The target is bacterial holo-[acyl-carrier-protein] synthase.

Target sequence: MEIFVGNDIIEVSRIANLIENVKFLHRVFSDAEIEYCEDKANKAQNYAARFAAKEAVFKALSSKLESNYSINWKDISIEKDDNGRPIIVLYNHSEIFDNYRFDVSLSHVSDYAVANVVMYSKN

Starting nanobody, numbered sequentially along the chain: QVQLVESGGGLVQAEGSLRLSCLVSGDISDYYILGWYRQAPGKQREFVARINYEDITKYADSVRGRFTISKDNSKKTLYLQMGSLQPEDTAVYYCRLVLTGSYWGQGTQVTVSS

Predicted starting complex, target first:
């Protein structure tokens, strides 16, 4: 089993400024992420955690991605399972899901968001 | 300033159909998500369907195959065609627009009698 790790920490205030731009929102976040975050009182923290998770996914992938493949930011979607736990959904790149699984953990305080991603091979 | 006005709710028998409309007025971005949500008495508001500026749709599992979301950009109207209605579909249905922040309509009541 191959195991790869990615993590990222980001200032919530940086994301708070960026998410005021609707074009930025739709370039970076999936419809599911926007729909979820825009109803939250602490929406900037929720967006920041998802941004950090996308960065963490890219870091975990960096050792396996060929330079001629590209994954758009919004194609890495941090959604929730039935129990409210964060999960990673990849759009438009199903061969990555065919070979690897992803697990994610999110944490944030008022000023910072952190994401940890583990990518590992299927059998 | 954006306003959302729902219409088309009412009383209908089980297995019946209704079409909800949501008129969107005001100056909005080319980048948007439009949706329908519903809230039954004593329950949390739940997602029903959405459509974005690229016409990409998503449905709640409970309504998939029975409901169809669509929009007419020339009329600035969002639609929800509801078929094969059951008593559990009884709720207040809300139209929603997501930009930076959310705009909600006042809701329209749908009552499905057995």
């Amino acid at each position: 089993m191959e195991i790869f790790v990615g993590n990222d920490i980001i200032e919530v205030s940086r994301i708070a400024n960026l998410i005021e731009n609707v074009k930025f929102l739709h370039r970076v976040f999936s419809d599911a992420e926007i729909e979820y975050c825009e109803d939250k009182a602490n929406k900037a923290q929720n967006y920041a955690a998802r941004f950090a998770a996308k960065e963490a996914v890219f870091k975990a992938l960096s050792s396996k991605l060929e330079s001629n493949y590209s994954i758009n930011w919004k194609d890495i979607s941090i959604e929730k399972d039935d129990n409210g736990r964060p999960i990673i959904v990849l759009y438009n790149h199903s061969e990555i899901f065919d070979n690897y699984r992803f697990d994610v953990s999110l944490s944030h305080v008022s000023d910072y968001a952190v994401a940890n991603v583990v990518m590992y091979s299927k059998n | 300033q954006v306003q959302l006005v729902e219409s088309g709710g009412g009383l209908v028998q089980a297995e019946g159909s209704l079409r909800l409309s949501c008129l969107v007025s005001g100056d909005i971005s080319d980048y948007y998500i439009l949706g329908w949500y519903r809230q039954a008495p004593g329950k949390q508001r739940e997602f029903v369907a959405r459509i974005n500026y690229e016409d990409i749709t998503k449905y709640a599992d409970s309504v998939r195959g029975r409901f169809t979301i669509s929009k007419d950009n020339s009329k600035k109207t969002l639609y929800l065609q509801m078929g094969s209605l059951q008593p559990e579909d009884t709720a207040v249905y809300y139209c929603r627009l997501v930009l930076t922040g959310s705009y909600w309509g006042q809701g329209t009541q749908v009552t499905v009698s057995s």

None of these binders was made or assayed, and every structure and binding effect is a computed prediction.

The first variant changed the binder's Tyr31 to Glu. In CDR1, the tyrosine had rested against the target's Val22, Lys23 and His26. Predicted binding was improved, and the variant became the incumbent, the design to be edited and compared against next. Glu31 kept Lys23 and His26 but left Val22, while the binder's Tyr37 lost its hydrogen bond to target Glu35. A slimmer side chain may suit this helical surface better than a ring.

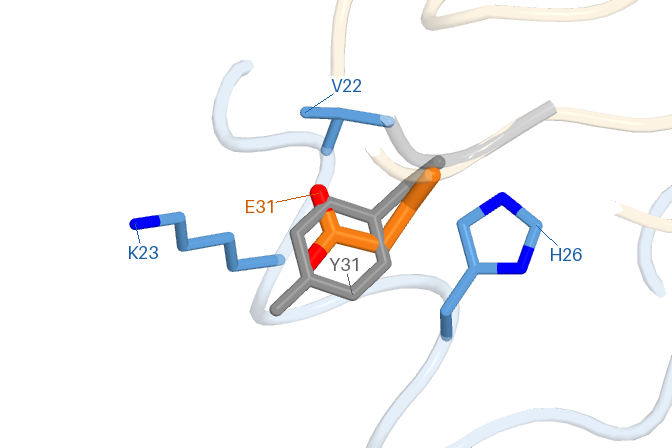
Tyr31 to Glu is shown with the old side chain in gray, the new one in orange and the target's Val22, Lys23 and His26 in blue. These views use one predicted model apiece and draw its polar contacts as dashes; the text counts only contacts that most of the models share.

The next variant combined Glu31 to Gln, Glu54 to Asp and Arg96 to His. Glu31 had touched the target's Lys23 and His26, Glu54 in CDR2 had formed a salt bridge with target Lys74, and Arg96 in CDR3 another with target Asp39. It was predicted to bind more weakly. Gln31 retained only His26, Asp54 found no stable partner, and His96 merely grazed target Glu35. Shorter side chains probably could not span the salt bridges, though no substitution was isolated.

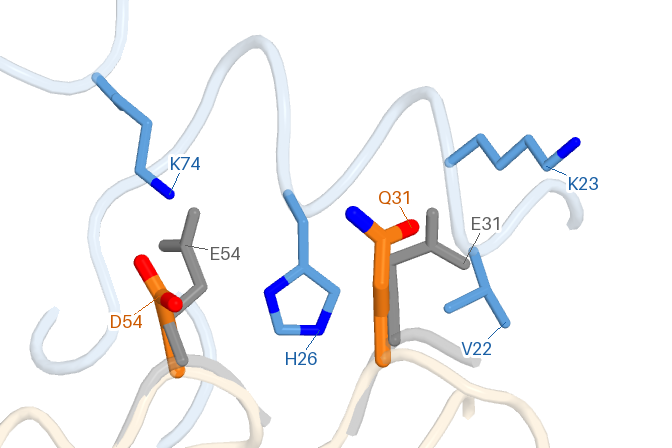
Glu31 to Gln and Glu54 to Asp are shown with the target's Val22, Lys23, His26 and Lys74.

Glu31 to Phe was then joined by Val98 to Asp and Ser102 to Gly. Besides the CDR1 contacts with target Lys23 and His26, this involved target Glu38, against which Val98 packed and which Ser102 brushed. The combination was predicted to be severely damaging. No reliable complex could be modelled. A carboxylate placed beside Glu38 might be repelled, but the other substitutions may also have contributed.

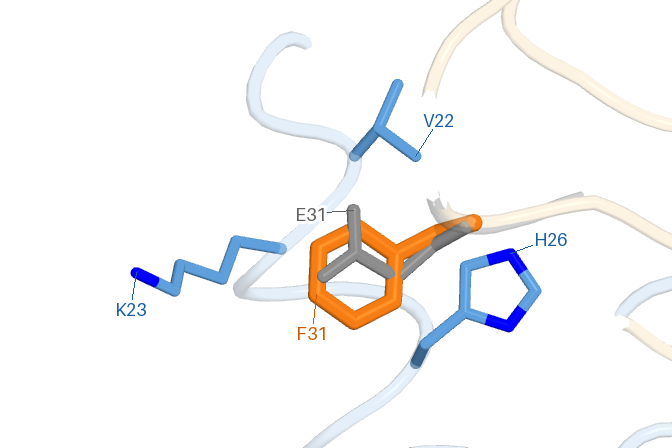
Glu31 to Phe is shown beside the target's Val22, Lys23 and His26.

Within CDR1, Ser29 to Val, Glu31 to Phe and Ile33 to Met were made together. Ser29 had skimmed the target's Val22, Glu31 lay on its Lys23 and His26, and Ile33 on its His26, Asp31 and Ile34. This was a much poorer predicted binder. Yet Val29 packed against Val22, Phe31 kept the old partners, and Met33 exchanged His26 for target Glu35. The contacts do not explain so large a drop.

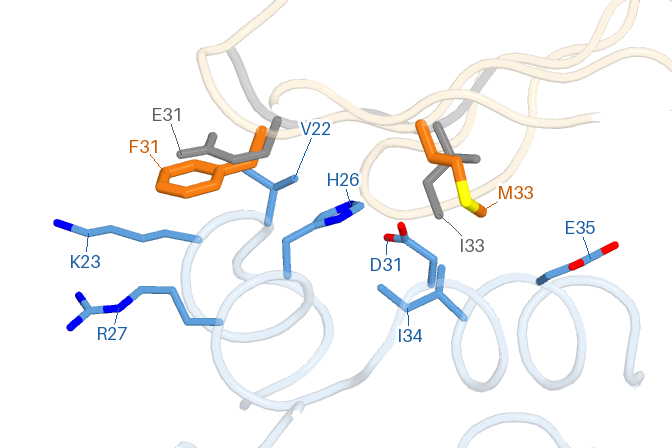
Ile33 to Met and Glu31 to Phe are shown with target residues including Lys23, His26, Asp31, Ile34 and Glu35.

Another variant carried Glu31 to Leu, Ile33 to Val and Gly101 to Ser. The CDR1 residues had covered the target's Lys23, His26, Asp31 and Ile34, and the backbone of Gly101 had hydrogen-bonded to target Glu38. It was predicted to bind more tightly and became the incumbent. Leu31 kept Lys23 and His26, Val33 touched only target Asp31, and Ser101 lost the hydrogen bond. Elsewhere, the binder's Val98 reached target Ile34, its Phe47 met Glu35, and its Tyr53 hydrogen-bonded to Lys74. The smaller valine may have let neighboring residues settle differently, although credit belongs to the set.

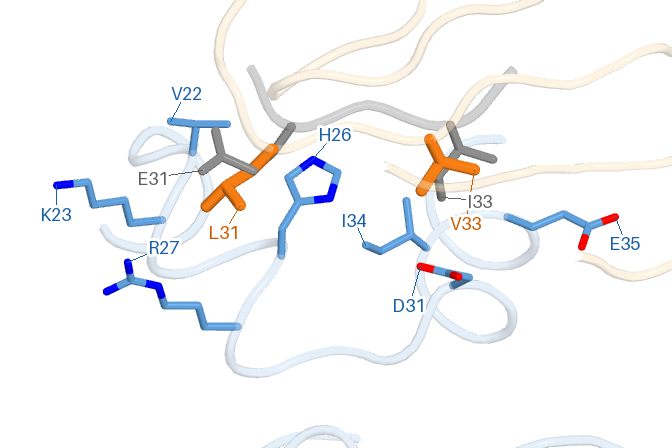
Glu31 to Leu and Ile33 to Val are shown with target residues including Lys23, His26, Asp31 and Ile34.

On this background came Leu31 to Glu, Arg50 to Ile and Val98 to Trp. Leu31 had contacted the target's Lys23 and His26, and Val98 its Ile34 and Glu38. Arg50, in CDR2, had lain along target Asp31 and Ala32 and formed a salt bridge with Glu35. Predicted binding was sharply reduced, and the model gave no dependable arrangement. Since glutamate had already served at binder position 31, the lost arginine charge or the bulky indole seemed the likelier cause.

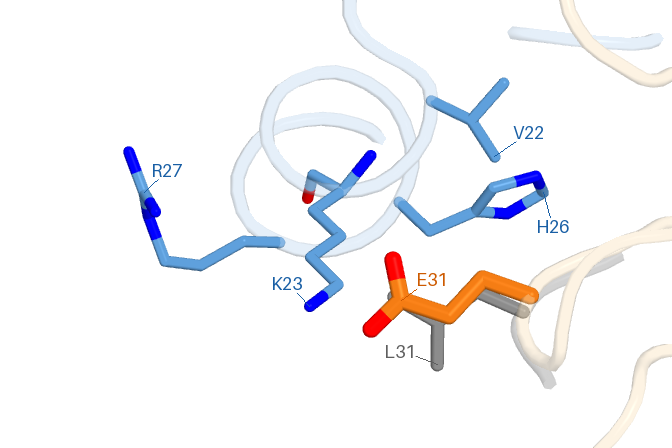
Leu31 to Glu is shown with the target's Val22, Lys23, His26 and Arg27.

Leu31 to Glu was next combined with Val98 to Ile and Ser101 to Gly. Leu31 and Val98 had the same partners as before, and Ser101 lightly touched the target's Glu38 and Lys43. The variant scored above the incumbent in predicted binding and replaced it. Glu31 now formed a salt bridge with target Arg27. Ile98 kept target Ile34 and Glu38 and added a backbone hydrogen bond to His26, while Gly101 stayed peripheral. One extra carbon at position 98 may have filled the space beside Ile34 more snugly, but its effect was not separated from the others.

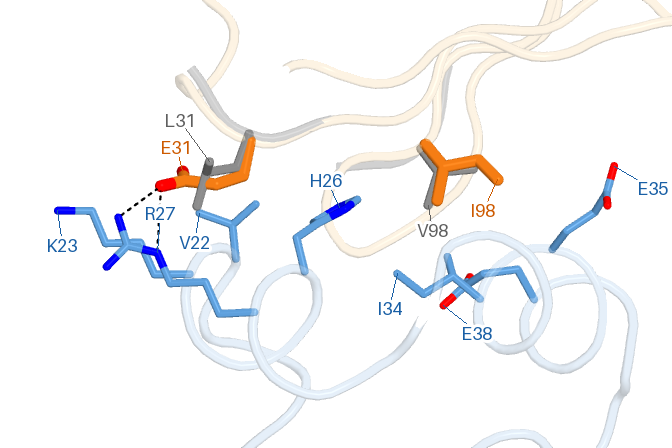
Leu31 to Glu and Val98 to Ile are shown with target residues including His26, Arg27, Ile34 and Glu38.

Val33 to Trp, made alone, replaced a residue that touched only the target's Asp31. Predicted binding was essentially unchanged, so the incumbent stayed. The indole hydrogen-bonded to the backbone of target Asp31 and spread onto Ile34 and Glu35, while the binder's Tyr37 lost its hold on Glu35. The gains and losses may have cancelled.

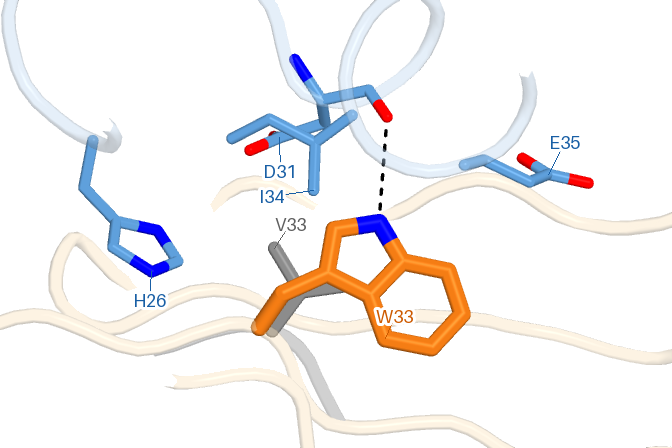
Val33 to Trp is shown with the target's His26, Asp31, Ile34 and Glu35.

Glu31 to Tyr, Tyr32 to Asp and Leu99 to Pro all involved neighbors of the target's His26. Glu31 had packed against it and Lys23 while pairing with Arg27, Tyr32 had grazed it, and Leu99 had hydrogen-bonded to it through the backbone. The variant was predicted to bind far more weakly, and no trustworthy complex emerged. Proline lacks an amide hydrogen and constrains the chain, so it could have disturbed CDR3, but either CDR1 substitution might also have been responsible.

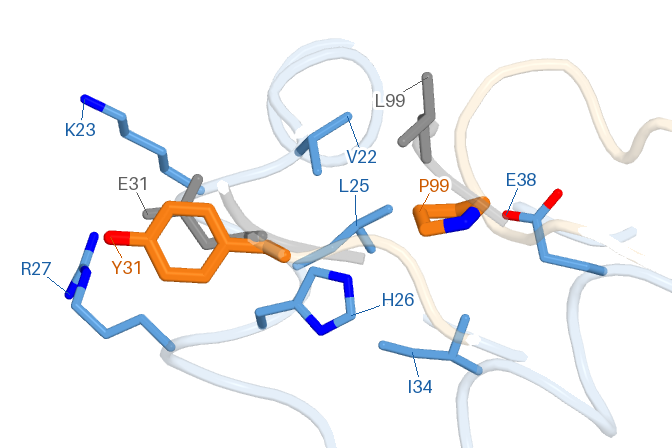
Leu99 to Pro and Glu31 to Tyr are shown with target residues including Val22, Lys23, His26 and Arg27.

Tyr32 to Glu was tested singly, at a position making only glancing contact with the target's His26. The substitution was predicted to be highly damaging. Again the binder could not be placed with confidence. So slight a contact cannot account for this, and the ring may instead support the binder's own loops. That would also fit the result for the variant containing Asp32.

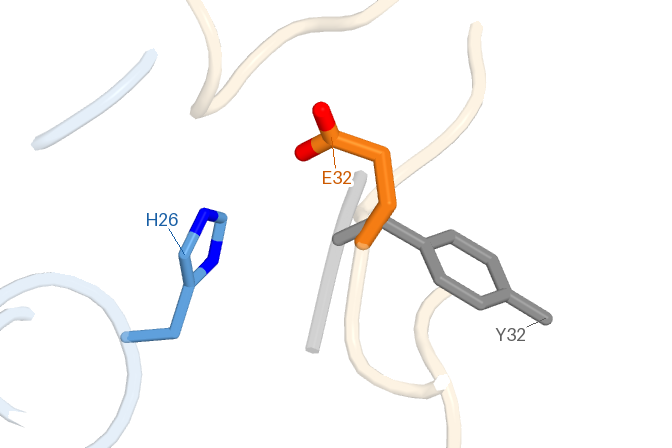
Tyr32 to Glu is shown near the target's His26, with the variant superimposed on the earlier design's pose.

Glu31 to Leu, by itself, replaced the residue that lay on the target's Lys23 and His26 and paired with its Arg27. Predicted binding held about level, and the incumbent was retained. Leucine preserved the packing without the salt bridge, suggesting that charge is optional here. By inference, the incumbent's earlier gain owed more to Ile98, Gly101 or both than to the return of glutamate.

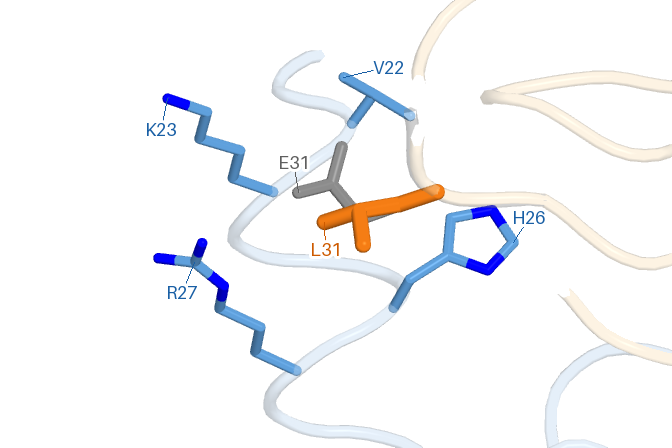
Glu31 to Leu is shown with the target's Val22, Lys23, His26 and Arg27.

A further variant brought together Tyr53 to Val, Leu99 to Thr and Gly101 to Ser. Tyr53 had lightly touched the target's His26, Arg27 and Lys74, Leu99 had made its backbone hydrogen bond to His26, and Gly101 had brushed target Glu38 and Lys43. It was a poorer predicted binder. Thr99 kept the hydrogen bond and Ser101 still skimmed Glu38, but Val53 had no lasting contact, and the binder's Glu31 parted from Arg27. Losing the tyrosine's reach was one plausible cause.

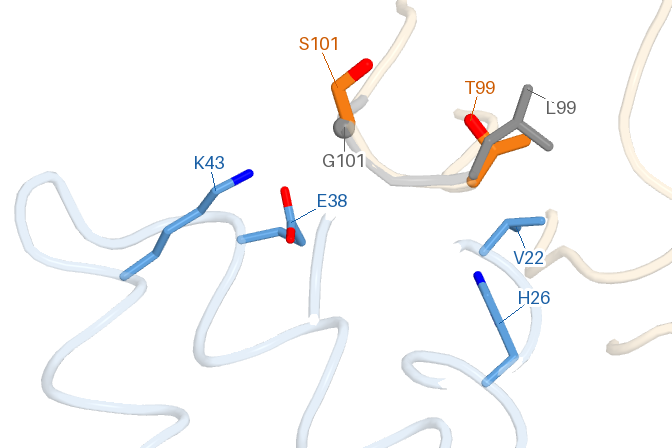
Leu99 to Thr and Gly101 to Ser are shown with the target's Val22, His26, Glu38 and Lys43.

Glu31 to Asp, Glu54 to Thr and Thr100 to Asn followed. Glu31 had engaged the target's Lys23, His26 and Arg27, and Glu54 by now scarcely reached target Lys74. Thr100 had packed against target Glu20 and Val22, with a backbone hydrogen bond to Lys43. The set was predicted to be tolerated, without displacing the incumbent. The binder's new Asp31 kept the packing and salt bridge, and Thr54 lost contact. Asn100 retained Val22 and Lys43 and hydrogen-bonded to the backbone of Glu20. The main interactions survived, which probably explains the even result.

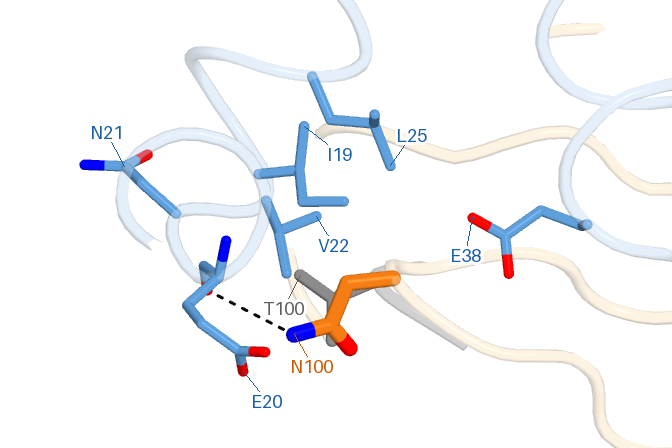
Thr100 to Asn is shown with target residues including Glu20, Asn21, Val22 and Glu38.

Glu31 to Tyr restored the starting residue in place of the glutamate that touched the target's Lys23 and His26 and paired with Arg27. Predicted binding was reduced. The ring packed against all of these residues but could form no salt bridge. Because leucine had given up that bridge at no evident cost, the size or rigidity of the ring was the likelier problem.

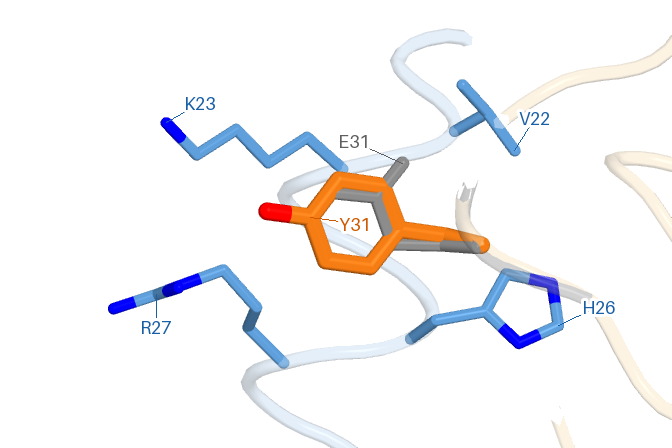
Glu31 to Tyr is shown with the target's Val22, Lys23, His26 and Arg27.

Tyr53 to Asp altered the CDR2 residue that brushed the target's His26, Arg27 and Lys74. The variant scored below the incumbent in predicted binding. Despite the positive charges nearby, Asp53 made no persistent contact. Like valine before it, aspartate was probably too short to replace the ring.

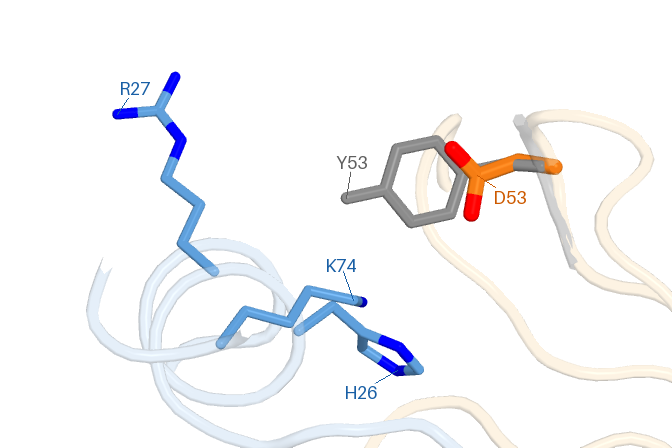
Tyr53 to Asp is shown with the target's His26, Arg27 and Lys74.

Glu31 to Asn, Val33 to Arg and Ile98 to Phe were introduced together. Glu31 had engaged the target's Lys23, His26 and Arg27, Val33 its Asp31, and Ile98 its His26, Ile34 and Glu38. The variant was predicted to bind much more weakly, with no credible complex. As with tryptophan earlier, an aromatic ring at position 98 may have crowded the interface, though neither ring was tested alone.

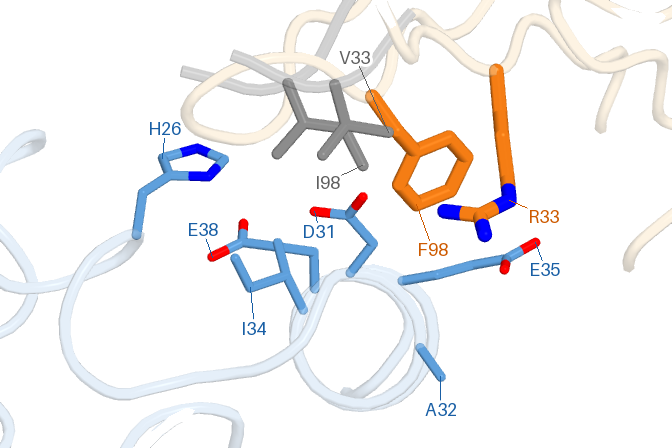
Ile98 to Phe and Val33 to Arg are shown with target residues including His26, Asp31, Ile34 and Glu38.

The best design overall therefore differed from the start by Tyr31 to Glu, Ile33 to Val and Val98 to Ile. It was a far better predicted binder, with a confidently modelled interface.

Final sequence: QVQLVESGGGLVQAEGSLRLSCLVSGDISDEYVLGWYRQAPGKQREFVARINYEDITKYADSVRGRFTISKDNSKKTLYLQMGSLQPEDTAVYYCRLILTGSYWGQGTQVTVSS

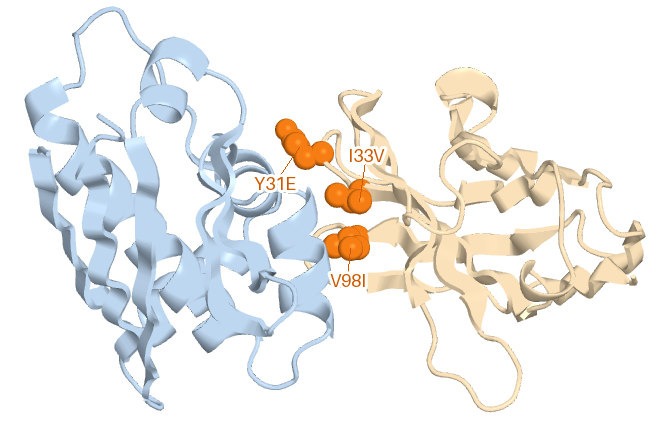
The whole final complex is shown with the target in pale blue, the binder in pale orange and the side chains that differ from the start as orange spheres.

For this largely helical site, the predictions favor a binder that meets the target's acidic residues with long basic side chains and hydrogen-bonding groups. The binder's Arg50, Tyr37 and Phe47 gathered around target Glu35, its Arg96 paired with Asp39, and its Asn52 hydrogen-bonded to target Asp31, though none was tested singly. In CDR3, the predictions favor a branched aliphatic residue at 98 against target Ile34 and Glu38, a backbone at 98 and 99 able to hydrogen-bond to His26, and threonine or asparagine at 100 beside Val22.

Against target Lys23 and His26, binder position 31 was best served by a non-aromatic side chain: glutamate, leucine or, in combination, aspartate. Position 33 accepted valine or tryptophan, and the tyrosines at 32 and 53 were worth keeping despite their light contacts. The predictions argue directly against tyrosine at 31, glutamate at 32 and aspartate at 53. Less certainly, since these came only in combinations, they discourage acidic or aromatic residues at 98, proline at 99, and removal of either arginine.